# Side-chain requirements of a nanobody designed against an EVE domain protein

The starting design is a 124-residue nanobody directed at an EVE domain-containing protein from Priestia.

Target sequence: MHYIYIINDFLVTDQDKIKAEEIVKILLNKKIWVYTPSTPNLKKMQPEDKVVVYMAGEKRKKFVGYFEIAEDINKHNFNGNTEEEEYIFNLFPLAASIKNIQLFETPIYIKDIKNDLEFIKDKKNYGVFLRSSVRAVSEKDFERILIHTN

Starting nanobody: QVQLQESGGGLVQAGGSLRLSCAASGRTSDIRNMGWFRQAPGKEREFVAAINWRNGNTYDADSVKGRFAISRDNAKNTVYLQMNSLKPEDTAVYYCAAVVLVLIKGQRYLRRYWGQGTQVTVSS

In silico complex, binder last:
Amino acid sequence: MHYIYIINDFLVTDQDKIKAEEIVKILLNKKIWVYTPSTPNLKKMQPEDKVVVYMAGEKRKKFVGYFEIAEDINKHNFNGNTEEEEYIFNLFPLAASIKNIQLFETPIYIKDIKNDLEFIKDKKNYGVFLRSSVRAVSEKDFERILIHTN
Amino acid sequence: QVQLQESGGGLVQAGGSLRLSCAASGRTSDIRNMGWFRQAPGKEREFVAAINWRNGNTYDADSVKGRFAISRDNAKNTVYLQMNSLKPEDTAVYYCAAVVLVLIKGQRYLRRYWGQGTQVTVSS
């Protein structure tokens, strides 16, 4: 199966947040991804499933990398080495190892490719199709995202 | 490093056919995808077709579906674009592209390489 993982800034307080860029950096350096019990498609995702990561937010709206799920999603007992890591691990109690991490040397902006994507059914309001944390997509759309690396 | 060399462009009348070729050379063992994009004057570059290098699956833009066919020759590291039933709106510079896995300081990246382009002109 093929998925888009959608990440935005993580609000800690009204005035303090962990930026999506830092969250992705932490998770990819640790070679994991994290989830909650309410994560869409949680029970359908399996080892070997393919993922592209999308950073939402007004100044981002871009795909940044690829990986594969390496194990079943389970509870974790991770401890963070920083305050940011502790917040992430406390709020996302489920995790899976990931493998075959490949970053896009140049990010792929959704506005540049949306017309080629079947799951984006309203090209003017494309953001509504990228609101959940995990979206299932067809192999066709997944490969169309990957071919648009710039 | 990967180098891409396109050929097969030219002038053709509407309804005609052309076959584009793109040969890859250099470090070709890590090619993930190869494909074709095109750019008409005053327009942004658009996707045409691609092929997954490992499994051979093909992907076409809706604008060319049923008229264009992408294929490959693994032994020659070459991708082809068979263009049939050509229309004046197919007039563009056609660019070969390859998406290649590269390793930089221990981190895997996907990098796009481009050919120099070949002109296709479809007259009415």
């Amino acid at each position: 199966m093929h998925y888009i993982y959608i990440i935005n800034d993580f609000l800690v307080t009204d005035q303090d947040k962990i930026k999506a860029e830092e969250i992705v950096k932490i998770l990819l350096n640790k070679k994991i991804w994290v989830y909650t019990p309410s994560t869409p498609n949680l029970k359908k995702m399996q080892p070997e499933d393919k993922v592209v990561v999308y950073m939402a937010g007004e100044k981002r709206k871009k795909f940044v990398g690829y990986f594969e799920i390496a194990e079943d999603i389970n509870k974790h007992n991770f401890n963070g080495n920083t305050e940011e890591e502790e917040y992430i691990f406390n709020l996302f109690p489920l995790a899976a190892s990931i493998k075959n991490i490949q970053l896009f040397e140049t990010p792929i902006y959704i506005k540049d490719i949306k017309n080629d994507l079947e799951f984006i059914k309203d090209k003017k309001n494309y953001g509504v199709f990228l609101r959940s944390s995990v979206r299932a997509v067809s192999e066709k759309d997944f490969e169309r995202i990957l071919i648009h690396t710039n | 490093q990967v180098q891409l060399q396109e050929s097969g462009g030219g002038l053709v009348q509407a309804g005609g056919s052309l076959r584009l070729s793109c040969a890859a050379s250099g470090r070709t063992s890590d090619i993930r995808n190869m494909g074709w994009f095109r750019q008409a004057p005053g327009k942004e570059r658009e996707f045409v077709a691609a092929i997954n290098w490992r499994n051979g699956n093909t992907y076409d833009a809706d604008s060319v579906k049923g008229r264009f066919a992408i294929s490959r020759d693994n032994a020659k590291n070459t991708v082809y674009l068979q263009m049939n039933s050509l229309k004046p709106e197919d007039t563009a510079v056609y660019y070969c592209a390859a998406v290649v896995l590269v390793l930089i300081k221990g981190q895997r990246y996907l990098r796009r390489y481009w050919g120099q382009g070949t002109q296709v002109t479809v007259s009415s």

Numbering is sequential along each chain and follows no antibody scheme. All structures and binding changes are computed predictions, unconfirmed by experiment.

The nanobody's CDR3 runs alongside the target strand Gln102–Phe104, pairing backbone to backbone through Arg108 and Leu110. Binder residues Asn33, Phe37, Phe47, Ala50 and Val99 surround Ile147 on a target helix. In CDR2, Tyr59 lies against the same helix, while Arg32 in CDR1 reaches the target's Tyr66 and Gln102. This design is the first running best.

## 1. R32K + R108T + Y109L

Arg32 hydrogen-bonds to target Tyr66 and Gln102, Arg108 hydrogen-bonds to target Asn100, and Tyr109 rests on target Leu103 and Glu105. The mutant is predicted to bind far less avidly than the running best. No reliable pose emerges, though shortening both arginines plausibly costs hydrogen bonds.

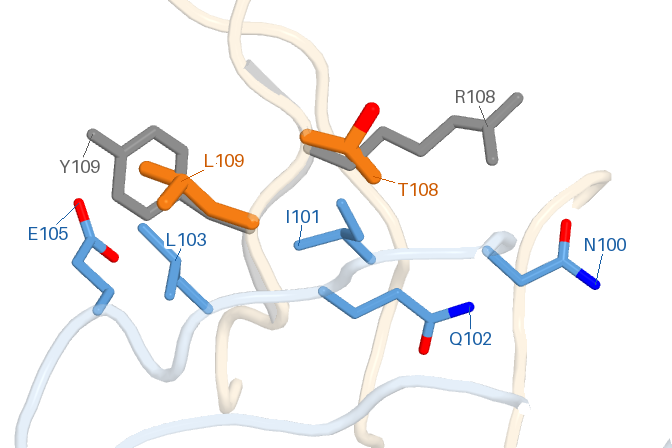
R108T and Y109L near target Asn100, Leu103 and Glu105, with old side chains gray, new ones orange and target residues blue. Dashes in these pictures mark polar contacts in a single prediction; the description keeps to bonds found in a majority of the models.

## 2. N33W + Q107W + L110K

Asn33 touches target Ile147, Gln107 meets target Leu103, and Leu110 lies against target Gln102 and Phe104. These mutations make predicted binding much weaker. The binder's placement is uncertain, but a charge beside Phe104 or crowding at Ile147 could be responsible.

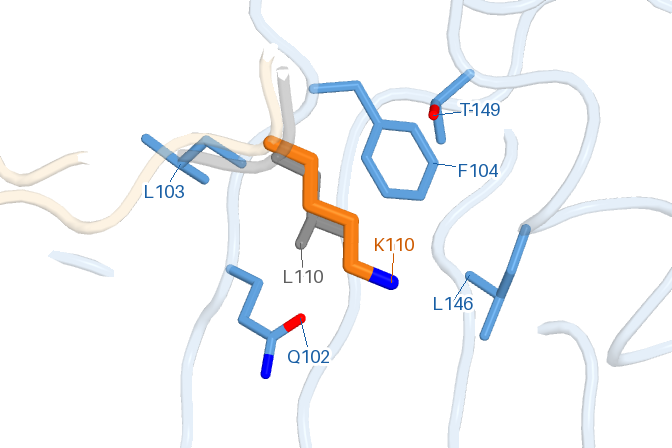
L110K with target Gln102, Phe104 and Leu146.

## 3. Y59E + L110S

Tyr59 covers target Lys140 and Glu143, while Leu110 sits on the target strand. With both mutations, the complex is expected to be less stable. Ser110 keeps the backbone pairing but loses the side-chain packing, and Glu59 approaches the like-charged target Glu139. Either could outweigh Arg32's new contacts with target Leu146.

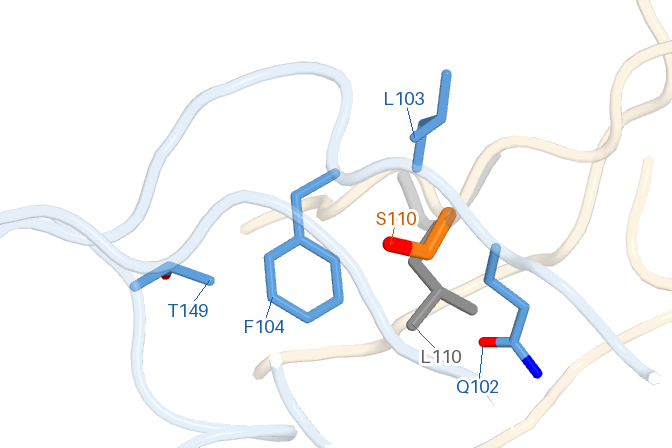
L110S with target Gln102, Leu103 and Phe104.

## 4. S29F + N33L + R54N

Of the original residues, only Asn33 steadily contacts the target, at Ile147. The mutant is predicted to bind about as avidly as the running best, and is not retained. Leu33 reaches target Leu146 as well as Ile147, so this hydrophobic patch seems to tolerate leucine. Phe29 and Asn54 make no lasting contact.

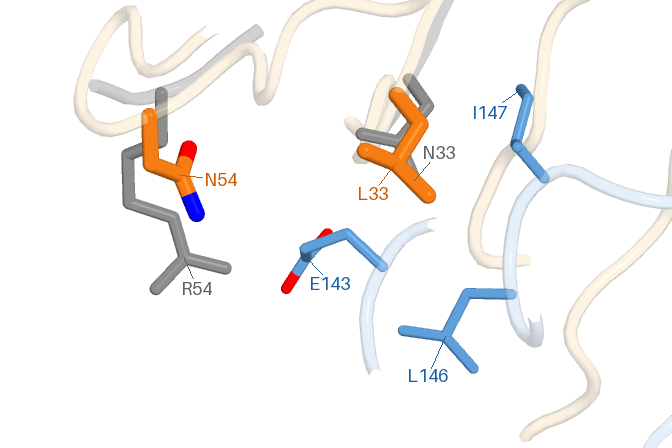
N33L and R54N with target Glu143, Leu146 and Ile147.

## 5. R32Y + Y59L + L110I

Arg32 and Leu110 both contact target Gln102, and Tyr59 lies on the target helix. The mutations make computed binding much weaker. Without a dependable pose, the loss cannot be traced to any one site.

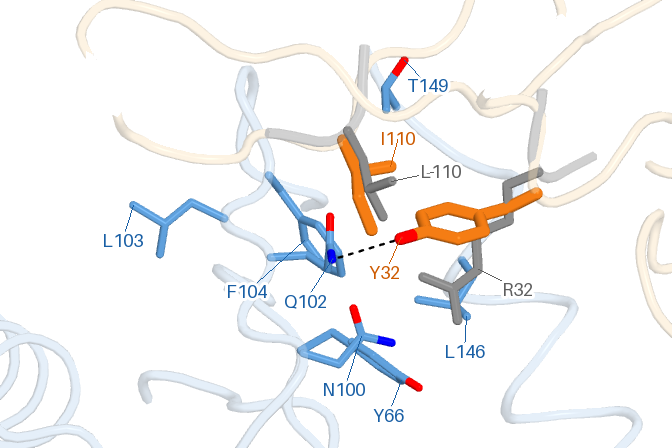
L110I and R32Y with target Tyr66, Gln102 and Phe104.

## 6. R32Y + N55S + V99G

Arg32 bonds to target Tyr66 and Gln102, Asn55 grazes target Glu139, and Val99 helps enclose target Ile147. If the binder acquires these mutations, the complex is predicted to be less stable. Its geometry is unresolved, although glycine would probably leave a gap beside Ile147.

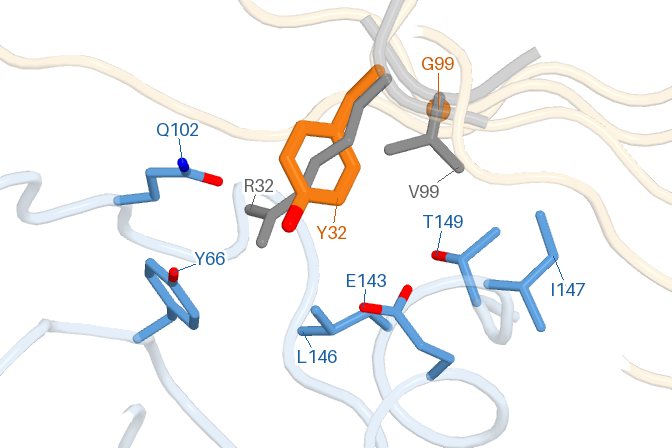
R32Y and V99G with target Tyr66, Gln102 and Ile147.

## 7. R32I + Y59K + R108Y

Both arginines hydrogen-bond to the target, and Tyr59 touches its Lys140 and Glu143. This binder is expected to bind far less avidly than the running best. It cannot be placed with confidence; repulsion between Lys59 and target Lys140 is one possible contributor.

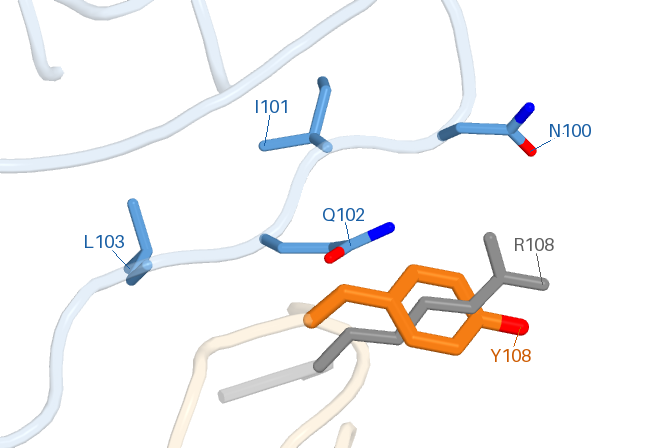
R108Y, overlaid on the earlier design's pose, with target Asn100 to Leu103.

## 8. T58S + L101P

Thr58 in CDR2 has no persistent target contact, whereas Leu101 in CDR3 touches target Gln102. The pair makes predicted binding weaker. Pro101 keeps that contact, but hydrogen bonds to target Asn100, Gln102 and Glu105 disappear as others form on the helix. This suggests a shift that loosens the hold on the strand.

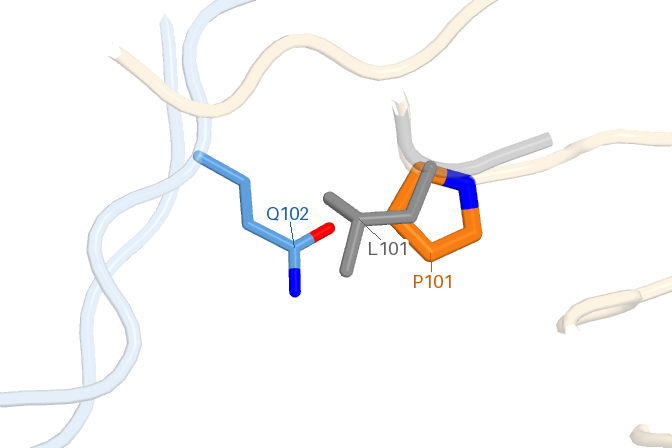
L101P with target Gln102.

## 9. A50P + L101I + R108V

Ala50 in CDR2 faces target Ile147, while Leu101 and Arg108 lean on target Gln102. With these mutations, the modelled complex is much less stable. No trustworthy pose explains why, though proline may distort the backbone facing Ile147.

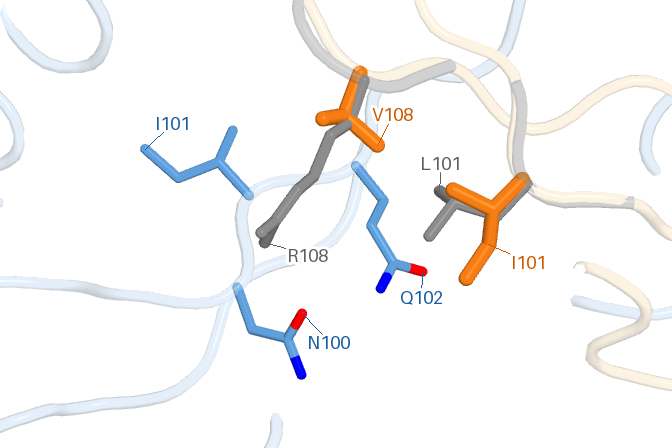
R108V and L101I with target Asn100, Ile101 and Gln102.

## 10. R32L + I104L

Arg32 bonds to target Tyr66 and Gln102, whereas Ile104 in CDR3 only brushes target Glu105. The mutant is predicted to bind far less avidly than the running best. Its pose is uncertain, but I104L is conservative and peripheral, making the lost arginine the likelier cause.

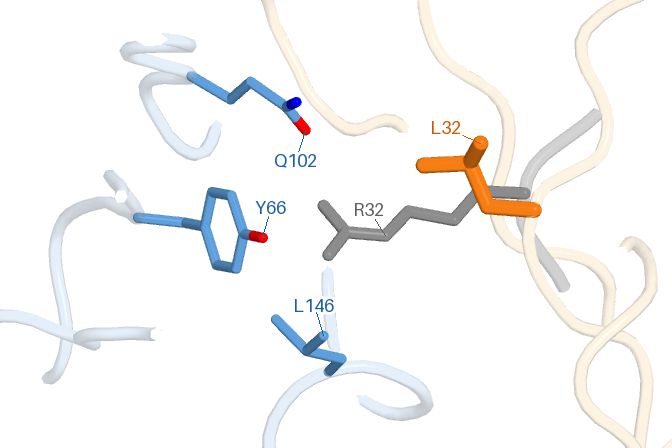
R32L with target Tyr66, Gln102 and Leu146.

## 11. R32Y + R108K + R112K

Each arginine hydrogen-bonds to the target: Arg32 to Tyr66 and Gln102, Arg108 to Asn100, and Arg112 to the His148 backbone. The mutations make computed binding weaker. Tyr32 merely rests on target Leu146, and Lys108 loses the Asn100 bond. Lys112 bonds to the backbone of target Ile147 and Thr149, apparently without making up the difference.

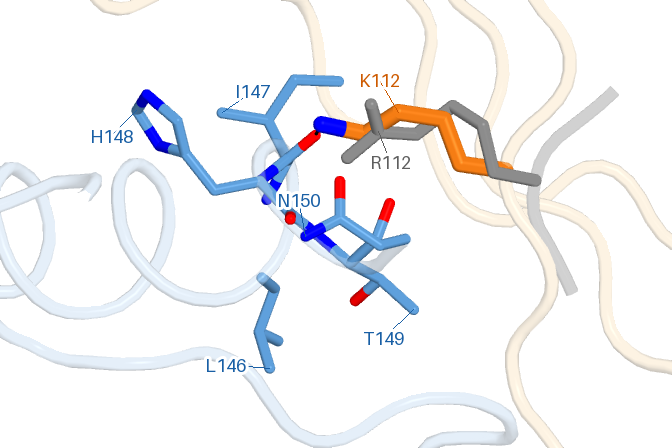
R112K with target Leu146 to Asn150.

## 12. R32Q + Y109D

Arg32 engages target Tyr66 and Gln102, and Tyr109 covers target Leu103 and Glu105. With both replaced, the complex is expected to be far less stable. No clear pose results, but an aspartate near Glu105 could add repulsion to the loss of the arginine.

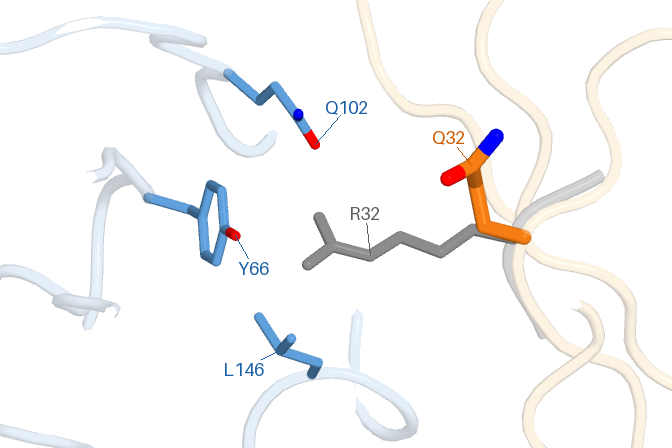
R32Q, overlaid on the earlier design's pose, with target Tyr66, Gln102 and Leu146.

## 13. Y59R + R112W

Tyr59 lies over target Lys140 and Glu143, and Arg112 meets target His148 and Thr149. The mutant is predicted to bind far less avidly than the running best. Its contacts are unresolved, so charge repulsion at Lys140 and crowding by tryptophan remain conjectures.

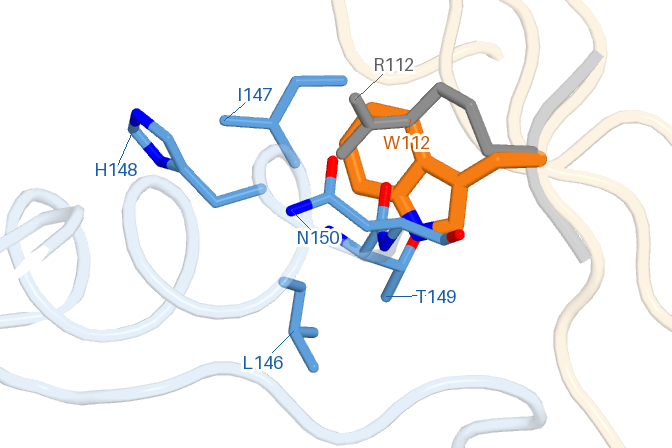
R112W, overlaid on the earlier design's pose, with target Leu146 to Asn150.

## 14. N33L + Q107I + R108W

Asn33 touches target Ile147, Gln107 touches target Leu103, and Arg108 contacts target Asn100, Gln102 and Leu103. These mutations make predicted binding stronger, and the mutant becomes the running best.

Leu33 spans target Glu143, Leu146 and Ile147. Ile107 stays on Leu103, and Trp108 keeps only the backbone pairing. Elsewhere, Arg32 trades its Gln102 bond for a salt bridge with target Glu143, while Val99 and Leu110 reach target Thr149. Better hydrophobic matching may contribute, but no mutation is isolated, and N33L brings no net gain in mutant 4.

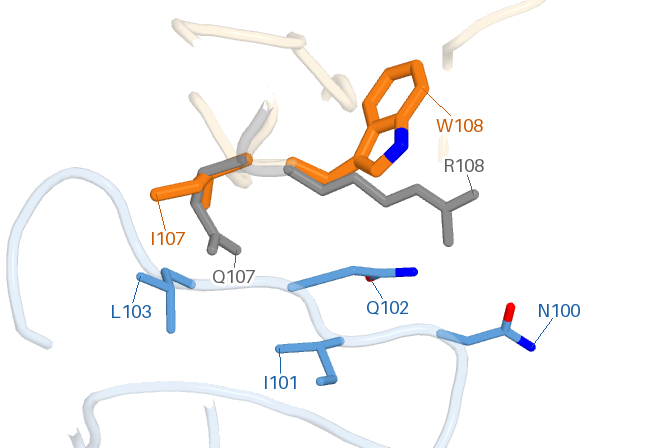
R108W and Q107I with target Asn100 to Leu103.

## 15. L101P + W108R

In the new running best, Leu101 touches target Gln102 and Trp108 pairs with the backbone of target Leu103. With these mutations, the complex is predicted to be about as stable as before, and neither is kept. Pro101 scarcely reaches Gln102, Arg108 regains contact with it, and binder Asn52 loses a hydrogen bond to target Glu143. Tryptophan thus seems dispensable, unless the two effects cancel.

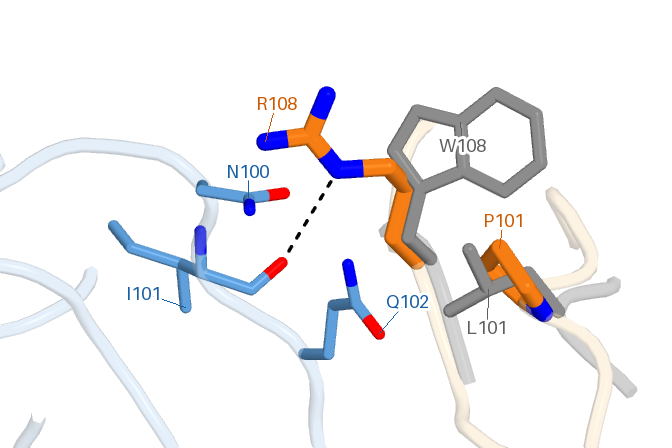
W108R and L101P with target Asn100, Ile101 and Gln102.

## 16. Y59F + L110F

Tyr59 now hydrogen-bonds to target Glu139 and covers Lys140 and Glu143, while Leu110 lies against target Gln102, Phe104 and Thr149. The mutant is predicted to bind far more avidly than the running best, and replaces it.

Phe59 keeps the helix packing without the hydrogen bond. Phe110 extends to target Tyr66 and Leu146, although its backbone bonds to target Glu105 and Thr149 lapse, as does Phe47's contact with target Asp116. The larger ring probably fills the space between strand and helix better, but the two mutations are not tested separately.

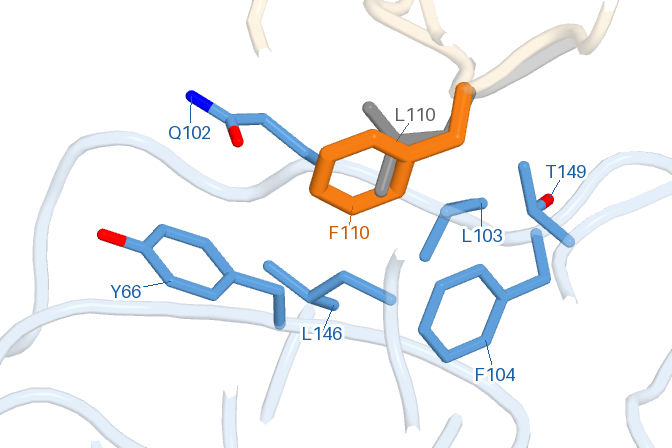
L110F with target Tyr66, Phe104, Leu146 and Thr149.

## The resulting design and the target's preferences

The overall best is mutant 16, which carries N33L + Y59F + Q107I + R108W + L110F and is predicted to bind far more strongly than the starting design.

Final sequence: QVQLQESGGGLVQAGGSLRLSCAASGRTSDIRLMGWFRQAPGKEREFVAAINWRNGNTFDADSVKGRFAISRDNAKNTVYLQMNSLKPEDTAVYYCAAVVLVLIKGIWYFRRYWGQGTQVTVSS

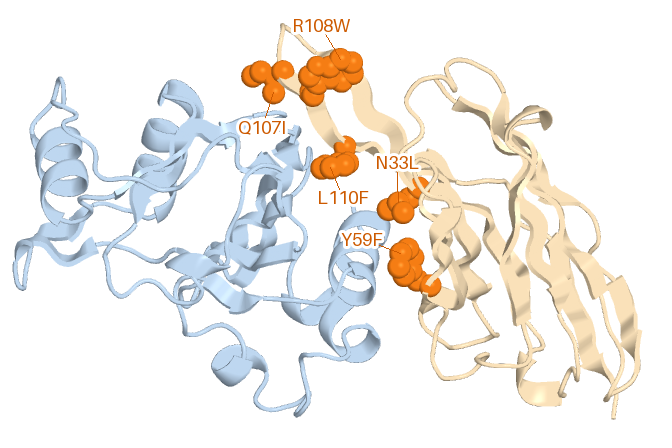
The final complex, with the target pale blue, the binder pale orange and side chains that differ from the start as orange spheres.

The predictions favor a binder that holds both strand and helix. On the strand side, this means backbone pairing with target Leu103 through binder positions 108 and 110, a large hydrophobic ring at 110, and Ile107 and Tyr109 alongside. Position 108 appears to accept arginine or tryptophan. On the helix, they favor nonpolar side chains at binder positions 33, 37, 47, 50 and 99 around target Ile147, and an uncharged aromatic at 59.

Polar contacts complete the confidently modelled interface. Arg32 and Arg111 form salt bridges with target Glu143 and Glu105, respectively, the CDR2 asparagines bond to target Glu139 and Glu143, and Arg112 holds the target's C-terminal backbone.

The predictions disfavor mutants that replace Arg32, put a charge at 59, put serine or lysine at 110, or remove the ring at 109. Because every mutant combines mutations, these preferences for individual positions remain inferences.